# Designing a minibinder against the hydrolase MutT1

The target is the hydrolase MutT1 from Actinomycetota: MVLPKKTVEAAGGVVLRDREGGGVEVLLVHRPRYDDWSLPKGKLERGESFEDAAVREVLEETGLRCRLRDELEEVRYEDHKGRPKIVRYWLMDVAEDHGFEPNDEVDELRWLELHAAAALLTYEHDKELVAQTAAGGPAA

The starting binder is: MSRAERRYERRLARALRPLMREFGRMLKALGIAPEQRPAIIDSVGDLSLDEQAAFLAVALPHGAEMLREMQQ

Here is the predicted structure of the unmutated complex.
């Protein structure tokens, strides 16, 4: 008997900061493995909540310790093995900057205005999340 | 698993990272749709380390040479 495929669970963030001169910037990451620009995210560890995973993954990938705000619309798709995947995203504010160290998973960070960020992001679902942010808030 | 096998696997895994990055760049240069590239890359990444090495040595221009250089 083939057991049902386990859902892959991941969490990430739309990390915001105020721009000098007005407006908001969002943090994007470059992943050298995929040569893409995306939002910071990663898989849950065993026994971890989505919220804790979101904060931990952003800290690990970017060096930023963040506070969670509203949750954004979740993203669902199948991974390359046909497993269901759920990624949950939060708006985040920076609480503390521990410094960025480029690594094998993330080698560049970029702070961009929302429209520029949407243009640089590789994946449509990430662009949609940023569009939700520009419209004044997450889906509730 | 023996100590020698663990050292070999760690060395090989380290050597394969830049080849996988080059593979990702190749997919982009070939015009593979962005949404399809992660699945292809991850499918290669699910192979055993020796299988990844064999695949990347053939799939990349100069892949075998790159692999030898990265293991030095």

All structures and binding effects described here come from computation, not from experiment.

## Helix 2 and the target's Tyr34

The first variant, D42H, ranks far worse than the starting design, which remains the baseline. In helix 2 of the binder, Asp42 forms a salt bridge with the target's Arg33, hydrogen-bonds to Tyr34 and rests against Tyr34 and His80. With histidine, no reliable bound arrangement emerges, plausibly because a bulkier, mostly neutral ring cannot stand in for a compact carboxylate.

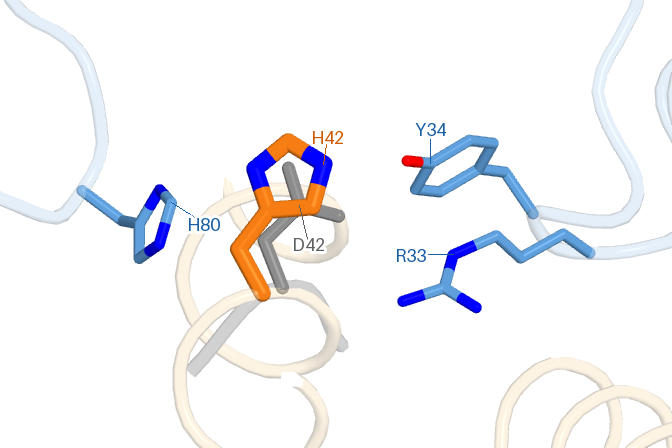
D42H is laid onto the earlier pose near Arg33, Tyr34 and His80, with the old side chain gray, the new one orange and target residues blue. Only one of the repeated predictions is pictured each time, with dashes for its possible hydrogen bonds; only those that persist from model to model count as bonds in the text.

With P34K/D42E, the modelled interface deteriorates sharply. The binder's Pro34, early in helix 2, only grazes the target's Thr122 and Tyr123, and the variant cannot be placed with confidence. Glutamate keeps the charge of Asp42 but reaches farther, which might upset the hydrogen bond to Tyr34, though the long lysine could equally be responsible.

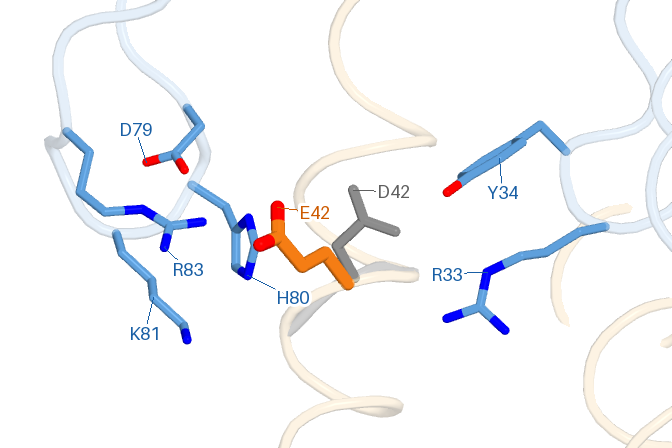
D42E is overlaid on the earlier pose near the target's Arg33, Tyr34, His80 and Lys81.

P38R ranks better and becomes the baseline. Like the proline it replaces in helix 2, Arg38 lies against the target's Tyr34 and Tyr123. The binder's Pro34 now settles onto Thr122 and Tyr123, and its Glu35 onto Tyr123. Arginine's long chain and flat tip suit aromatic neighbours, and the added packing apparently outweighs two costs: Arg38 approaches the target's positive Arg31, and Asp42 loses its salt bridge to Arg33.

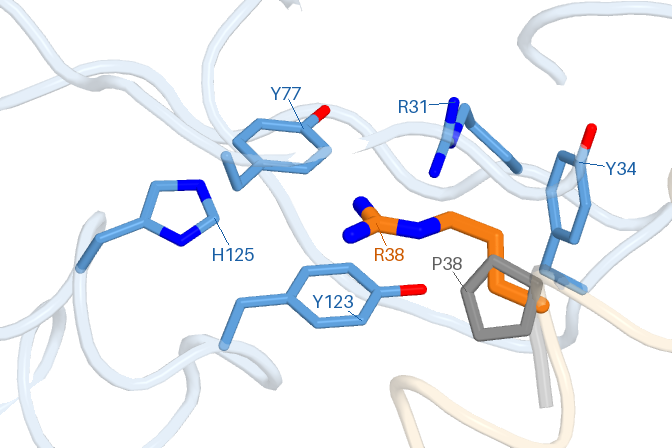
P38R is shown with the target's Arg31, Tyr34, Tyr77 and Tyr123.

Predicted affinity decreases steeply with I41W. The binder's Ile41, in helix 2, fits against the target's Arg33 and Tyr34, whereas the tryptophan variant has no dependable docking position. The large indole ring is probably too much for this space.

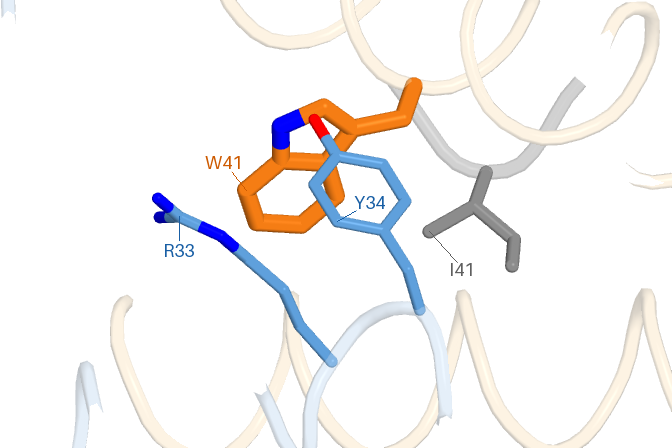
I41W is drawn beside the target's Arg33 and Tyr34.

M20K/D42R scores far below the baseline. The binder's Met20, in helix 1, only brushes the target's Arg33, while Asp42 holds Tyr34 and His80. The variant yields no trustworthy complex. Both mutations bring positive charge toward Arg33, so repulsion is a reasonable guess, but their effects cannot be separated.

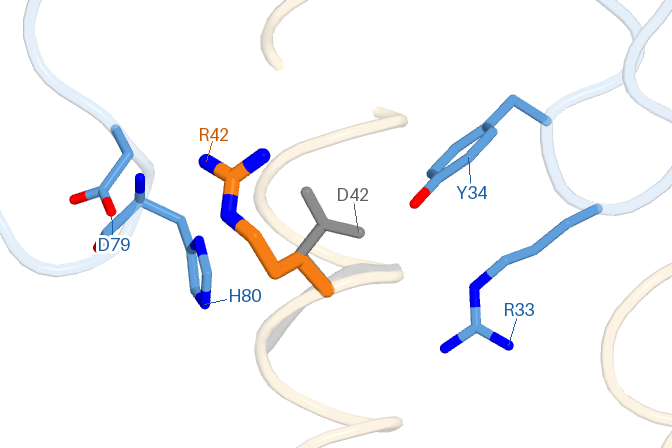
D42R is superimposed on the earlier pose near the target's Arg33, Tyr34 and His80.

## Helix 1 and the start of helix 2

The modelled interface improves with R21Q/Q71M, and both mutations are carried forward. In helix 1, Gln21 leans on the target's Pro32 just as arginine did, and position 71, in helix 4, has no lasting target contact with either residue. The new contacts arise elsewhere: the binder's Arg25 now lies against the target's Asp35, and its Lys28 gains a hydrogen bond to that residue's backbone. Shedding a positive charge near the target's arginines may let helix 1 sit better, though neither mutation is tested alone.

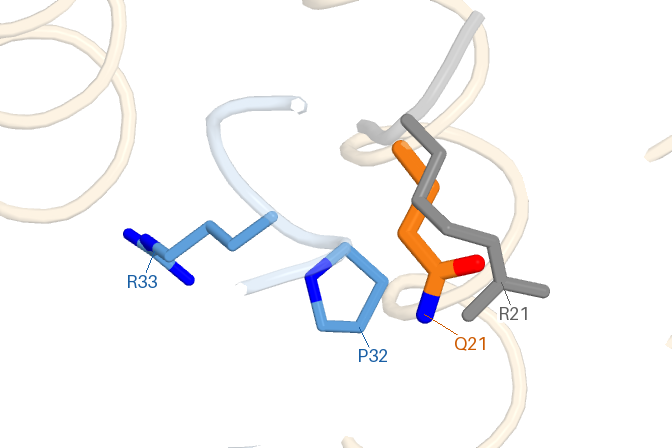
R21Q appears with the target's Pro32 and Arg33.

P34L ranks far worse. Leucine still contacts the target's Thr122 and Tyr123, and the binder's Arg38 even gains a hydrogen bond to Tyr123. Helix 1, however, loses the contact of Met20 with the target's Arg33, along with the Arg25 packing and Lys28 backbone hydrogen bond at Asp35. A larger side chain in helix 2 may shift the binder enough to loosen the other helix.

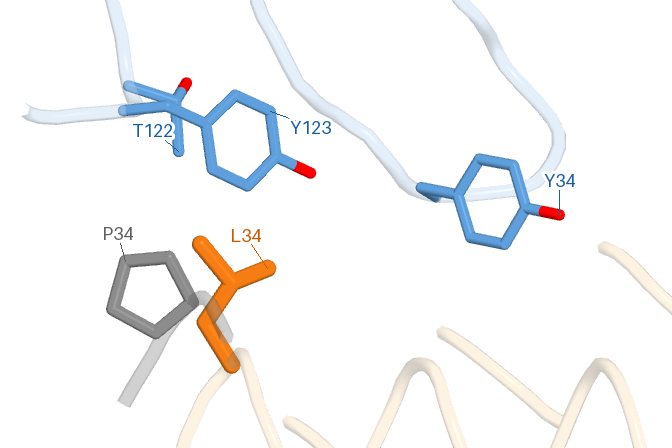
P34L is shown beside the target's Tyr34, Thr122 and Tyr123.

For E35R/D42N, predicted affinity falls a long way. In the baseline, the binder's Glu35 rests on the target's Tyr123 and Asp42 hydrogen-bonds to Tyr34; the variant's placement is uncertain. Asparagine keeps aspartate's shape without its charge, while E35R reverses a charge. Together they make helix 2 more positive, which may suit a surface bearing Arg31 and Arg33 poorly.

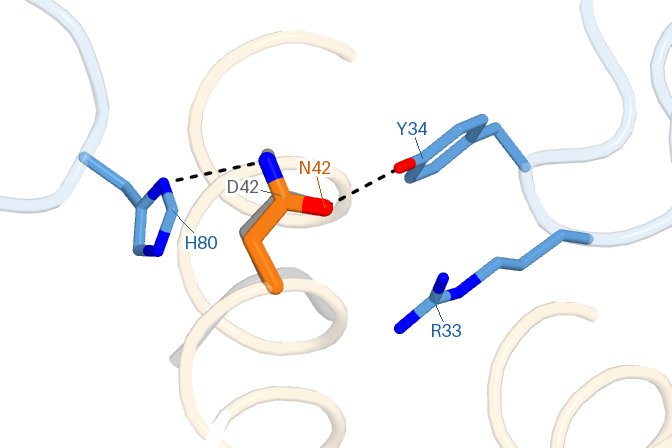
D42N is drawn with the target's Arg33, Tyr34 and His80.

R25K scores level with the baseline and is not kept. In helix 1, the binder's Arg25 lies against the target's Asp35, which the shorter lysine hardly reaches. Either that packing contributes little or the retained positive charge is enough.

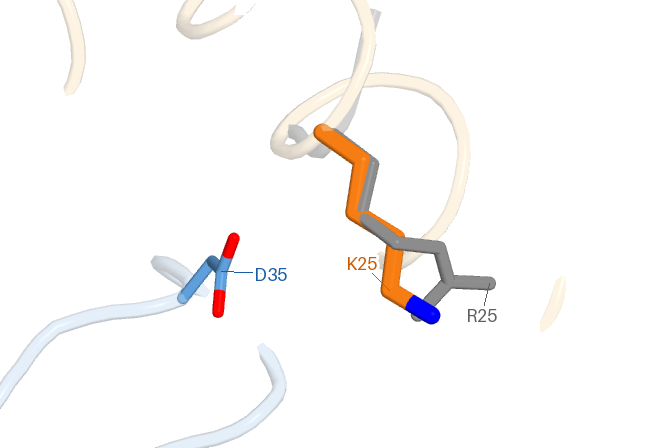
R25K is shown next to the target's Asp35.

With K28Y, the modelled interface deteriorates severely. The binder's Lys28, one helical turn on, engages the target's Asp35 through packing, a salt bridge and a backbone hydrogen bond. Tyrosine makes no persistent contact, and Arg25 also slips off Asp35. A flexible chain with a positive tip seems to anchor this end of helix 1 in a way that a neutral ring cannot.

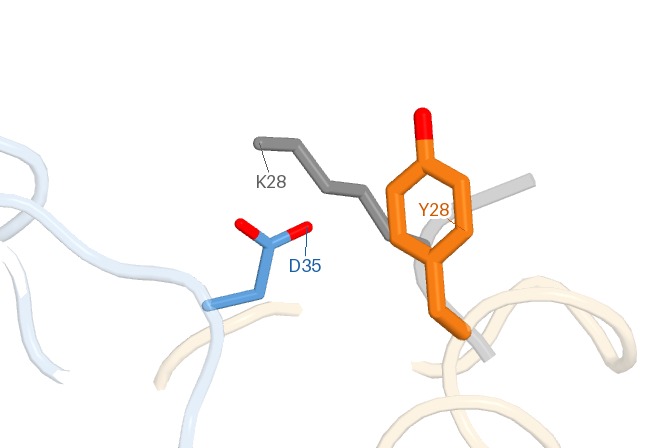
K28Y is shown next to the target's Asp35.

## Along the target's loops

R38F/S43Q ranks far below the baseline. In helix 2, Arg38 lies against the target's Tyr34 and Tyr123, and Ser43 just skims His80. Phenylalanine might seem a good match for tyrosines, and it removes the like charge near Arg31, yet no convincing complex forms. Either the rigid ring or the longer glutamine could be at fault.

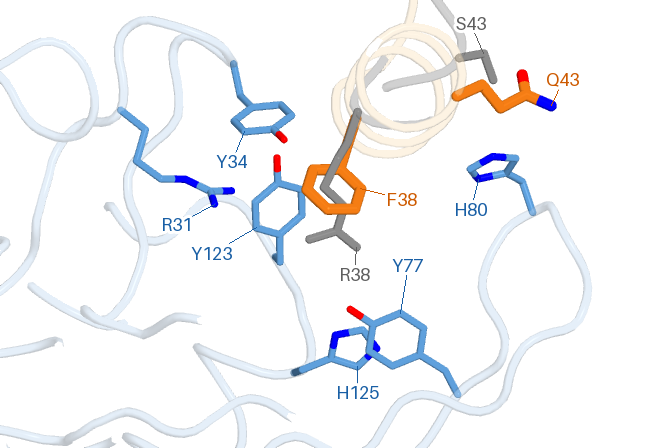
R38F and S43Q are drawn with the target's Arg31, Tyr34, Tyr77, His80 and Tyr123.

Predicted affinity decreases with R17Y. The binder's Arg17, in helix 1, forms a salt bridge with the target's Asp104. Tyrosine keeps the packing there and hydrogen-bonds to the backbone instead, while Lys28 loses its own backbone hydrogen bond to the target's Asp35. The neutral interaction appears to be an incomplete substitute for the charge pair.

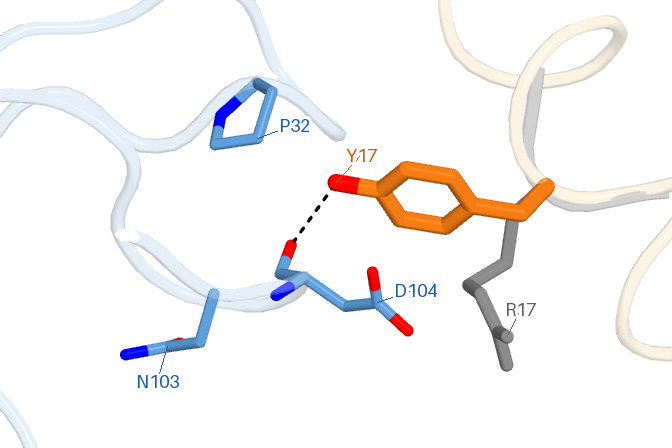
R17Y appears with the target's Pro32, Asn103 and Asp104.

G24A scores above the baseline and takes its place. The binder's Gly24, in helix 1, scarcely meets the target's Arg33, but alanine's methyl group reaches Tyr34, and neighbouring Arg25 gains a salt bridge with the target's Asp35. The methyl probably fills a small gap, and alanine also favors a helix more than glycine does.

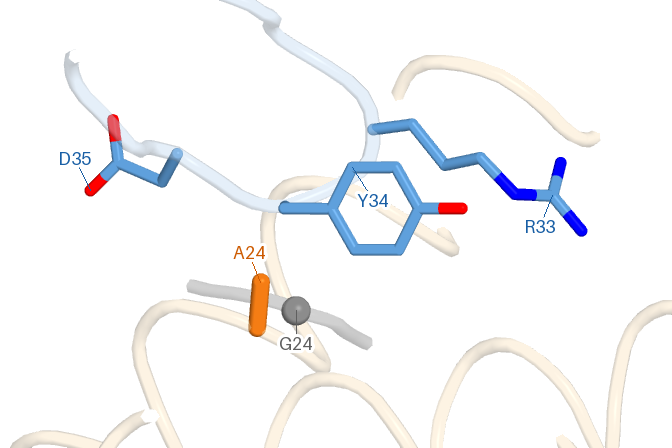
G24A is shown with the target's Arg33, Tyr34 and Asp35.

P34E ranks much worse. Glutamate touches the target's Thr122 and Tyr123 as proline does, so the contacts do not explain the drop. Taken with the leucine result, it suggests that this binder position dislikes larger side chains, charged or not.

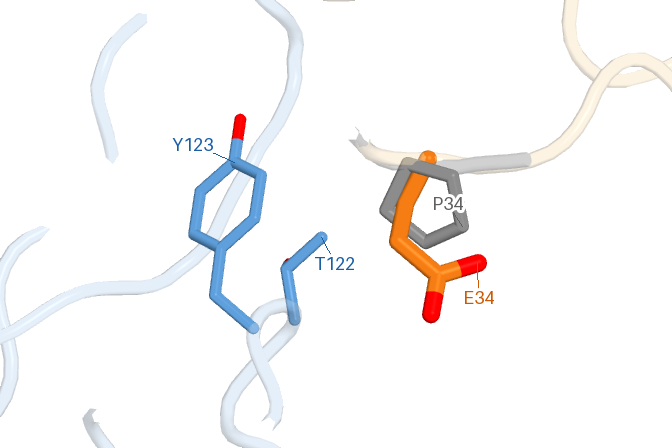
P34E is drawn beside the target's Thr122 and Tyr123.

The modelled interface deteriorates greatly with I41D/G45D. In helix 2, Ile41 covers the target's Arg33 and Tyr34, and Gly45 sits at the edge of Arg33. Two aspartates could in principle attract that arginine, but the variant finds no reliable position. Losing the hydrophobic contact, crowding position 45 or burying charge could each contribute.

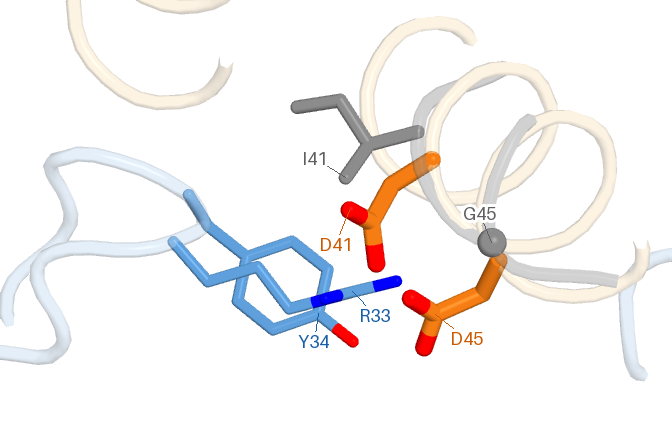
I41D and G45D are laid onto the earlier pose near the target's Arg33 and Tyr34.

## His80, Lys81 and the edges of the site

D46H scores below the baseline. The binder's Asp46, in helix 2, hydrogen-bonds to and rests on the target's His80, and forms a salt bridge with Lys81. Histidine keeps the hydrogen bond and touches both residues, but the salt bridge disappears, which is the likely cost.

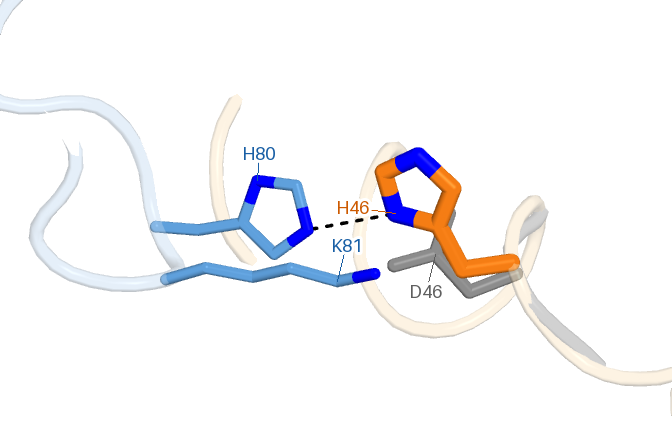
D46H is shown with the target's His80 and Lys81.

R17K/P34S leaves predicted affinity essentially unchanged, and the baseline stays. The binder's Lys17 preserves the salt bridge to the target's Asp104. Ser34 keeps contact with Tyr123 and hydrogen-bonds to the backbone of Thr122, although the binder's Glu35 leaves Tyr123. Unless the two effects cancel, this supports a need for positive charge at 17 and small size at 34.

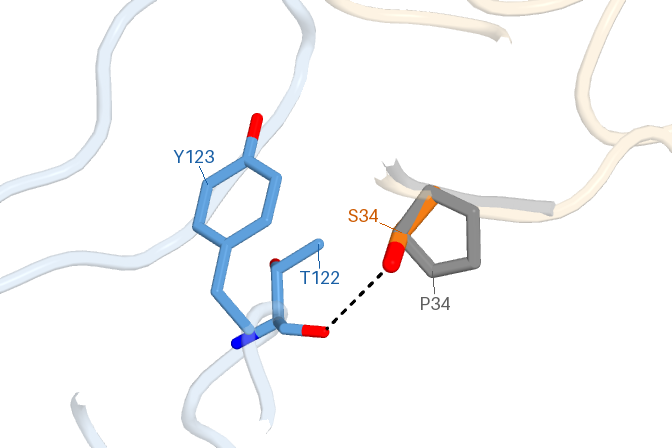
P34S is drawn beside the target's Thr122 and Tyr123.

D46E ranks about the same as the baseline and is not adopted. Glutamate retains the hydrogen bond to the target's His80 and the salt bridge to Lys81, adding some packing on the latter. Set beside D46H, this implies that charge matters more than length at this binder position.

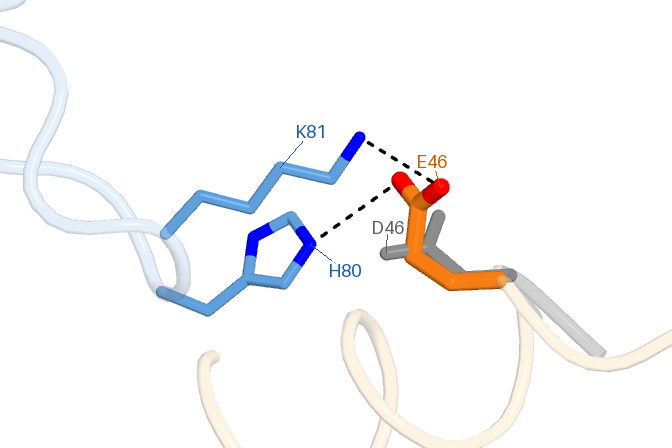
D46E is shown with the target's His80 and Lys81.

## The interface as a whole

The best design carries R21Q/G24A/P38R/Q71M. It ranks far better than the start, and its interface is predicted with confidence.

Its sequence is: MSRAERRYERRLARALRPLMQEFARMLKALGIAPEQRRAIIDSVGDLSLDEQAAFLAVALPHGAEMLREMMQ

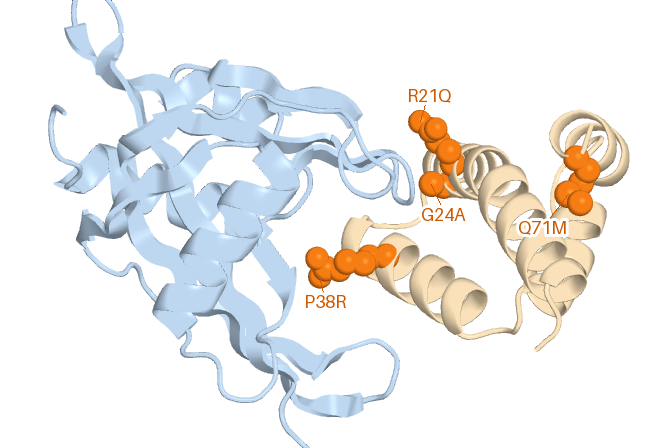
The final complex has the target in pale blue and the binder in pale orange, with side chains that differ from the start as orange spheres.

The predictions favor a binder that surrounds the target's Tyr34, using alanine at 24, isoleucine at 41, a hydrogen-bonding aspartate at 42 and arginine at 38, which also reaches the target's Tyr77 and Tyr123. Every variant that replaces Ile41 or Asp42 fares far worse, although only I41W and D42H isolate those positions.

Around this centre, the models favor complementary charges: arginine or lysine at binder position 17 for the target's Asp104, lysine at 28 supported by a positive residue at 25 for Asp35, and aspartate or glutamate at 46 for His80 and Lys81. Neutral glutamine at 21 is compatible with the target's Pro32, and binder position 34 appears to need a compact residue, proline or possibly serine, against Thr122 and Tyr123. The predictions argue against added bulk at 34, 41 or 42, and against trading the salt bridges at 17, 28 and 46 for neutral rings.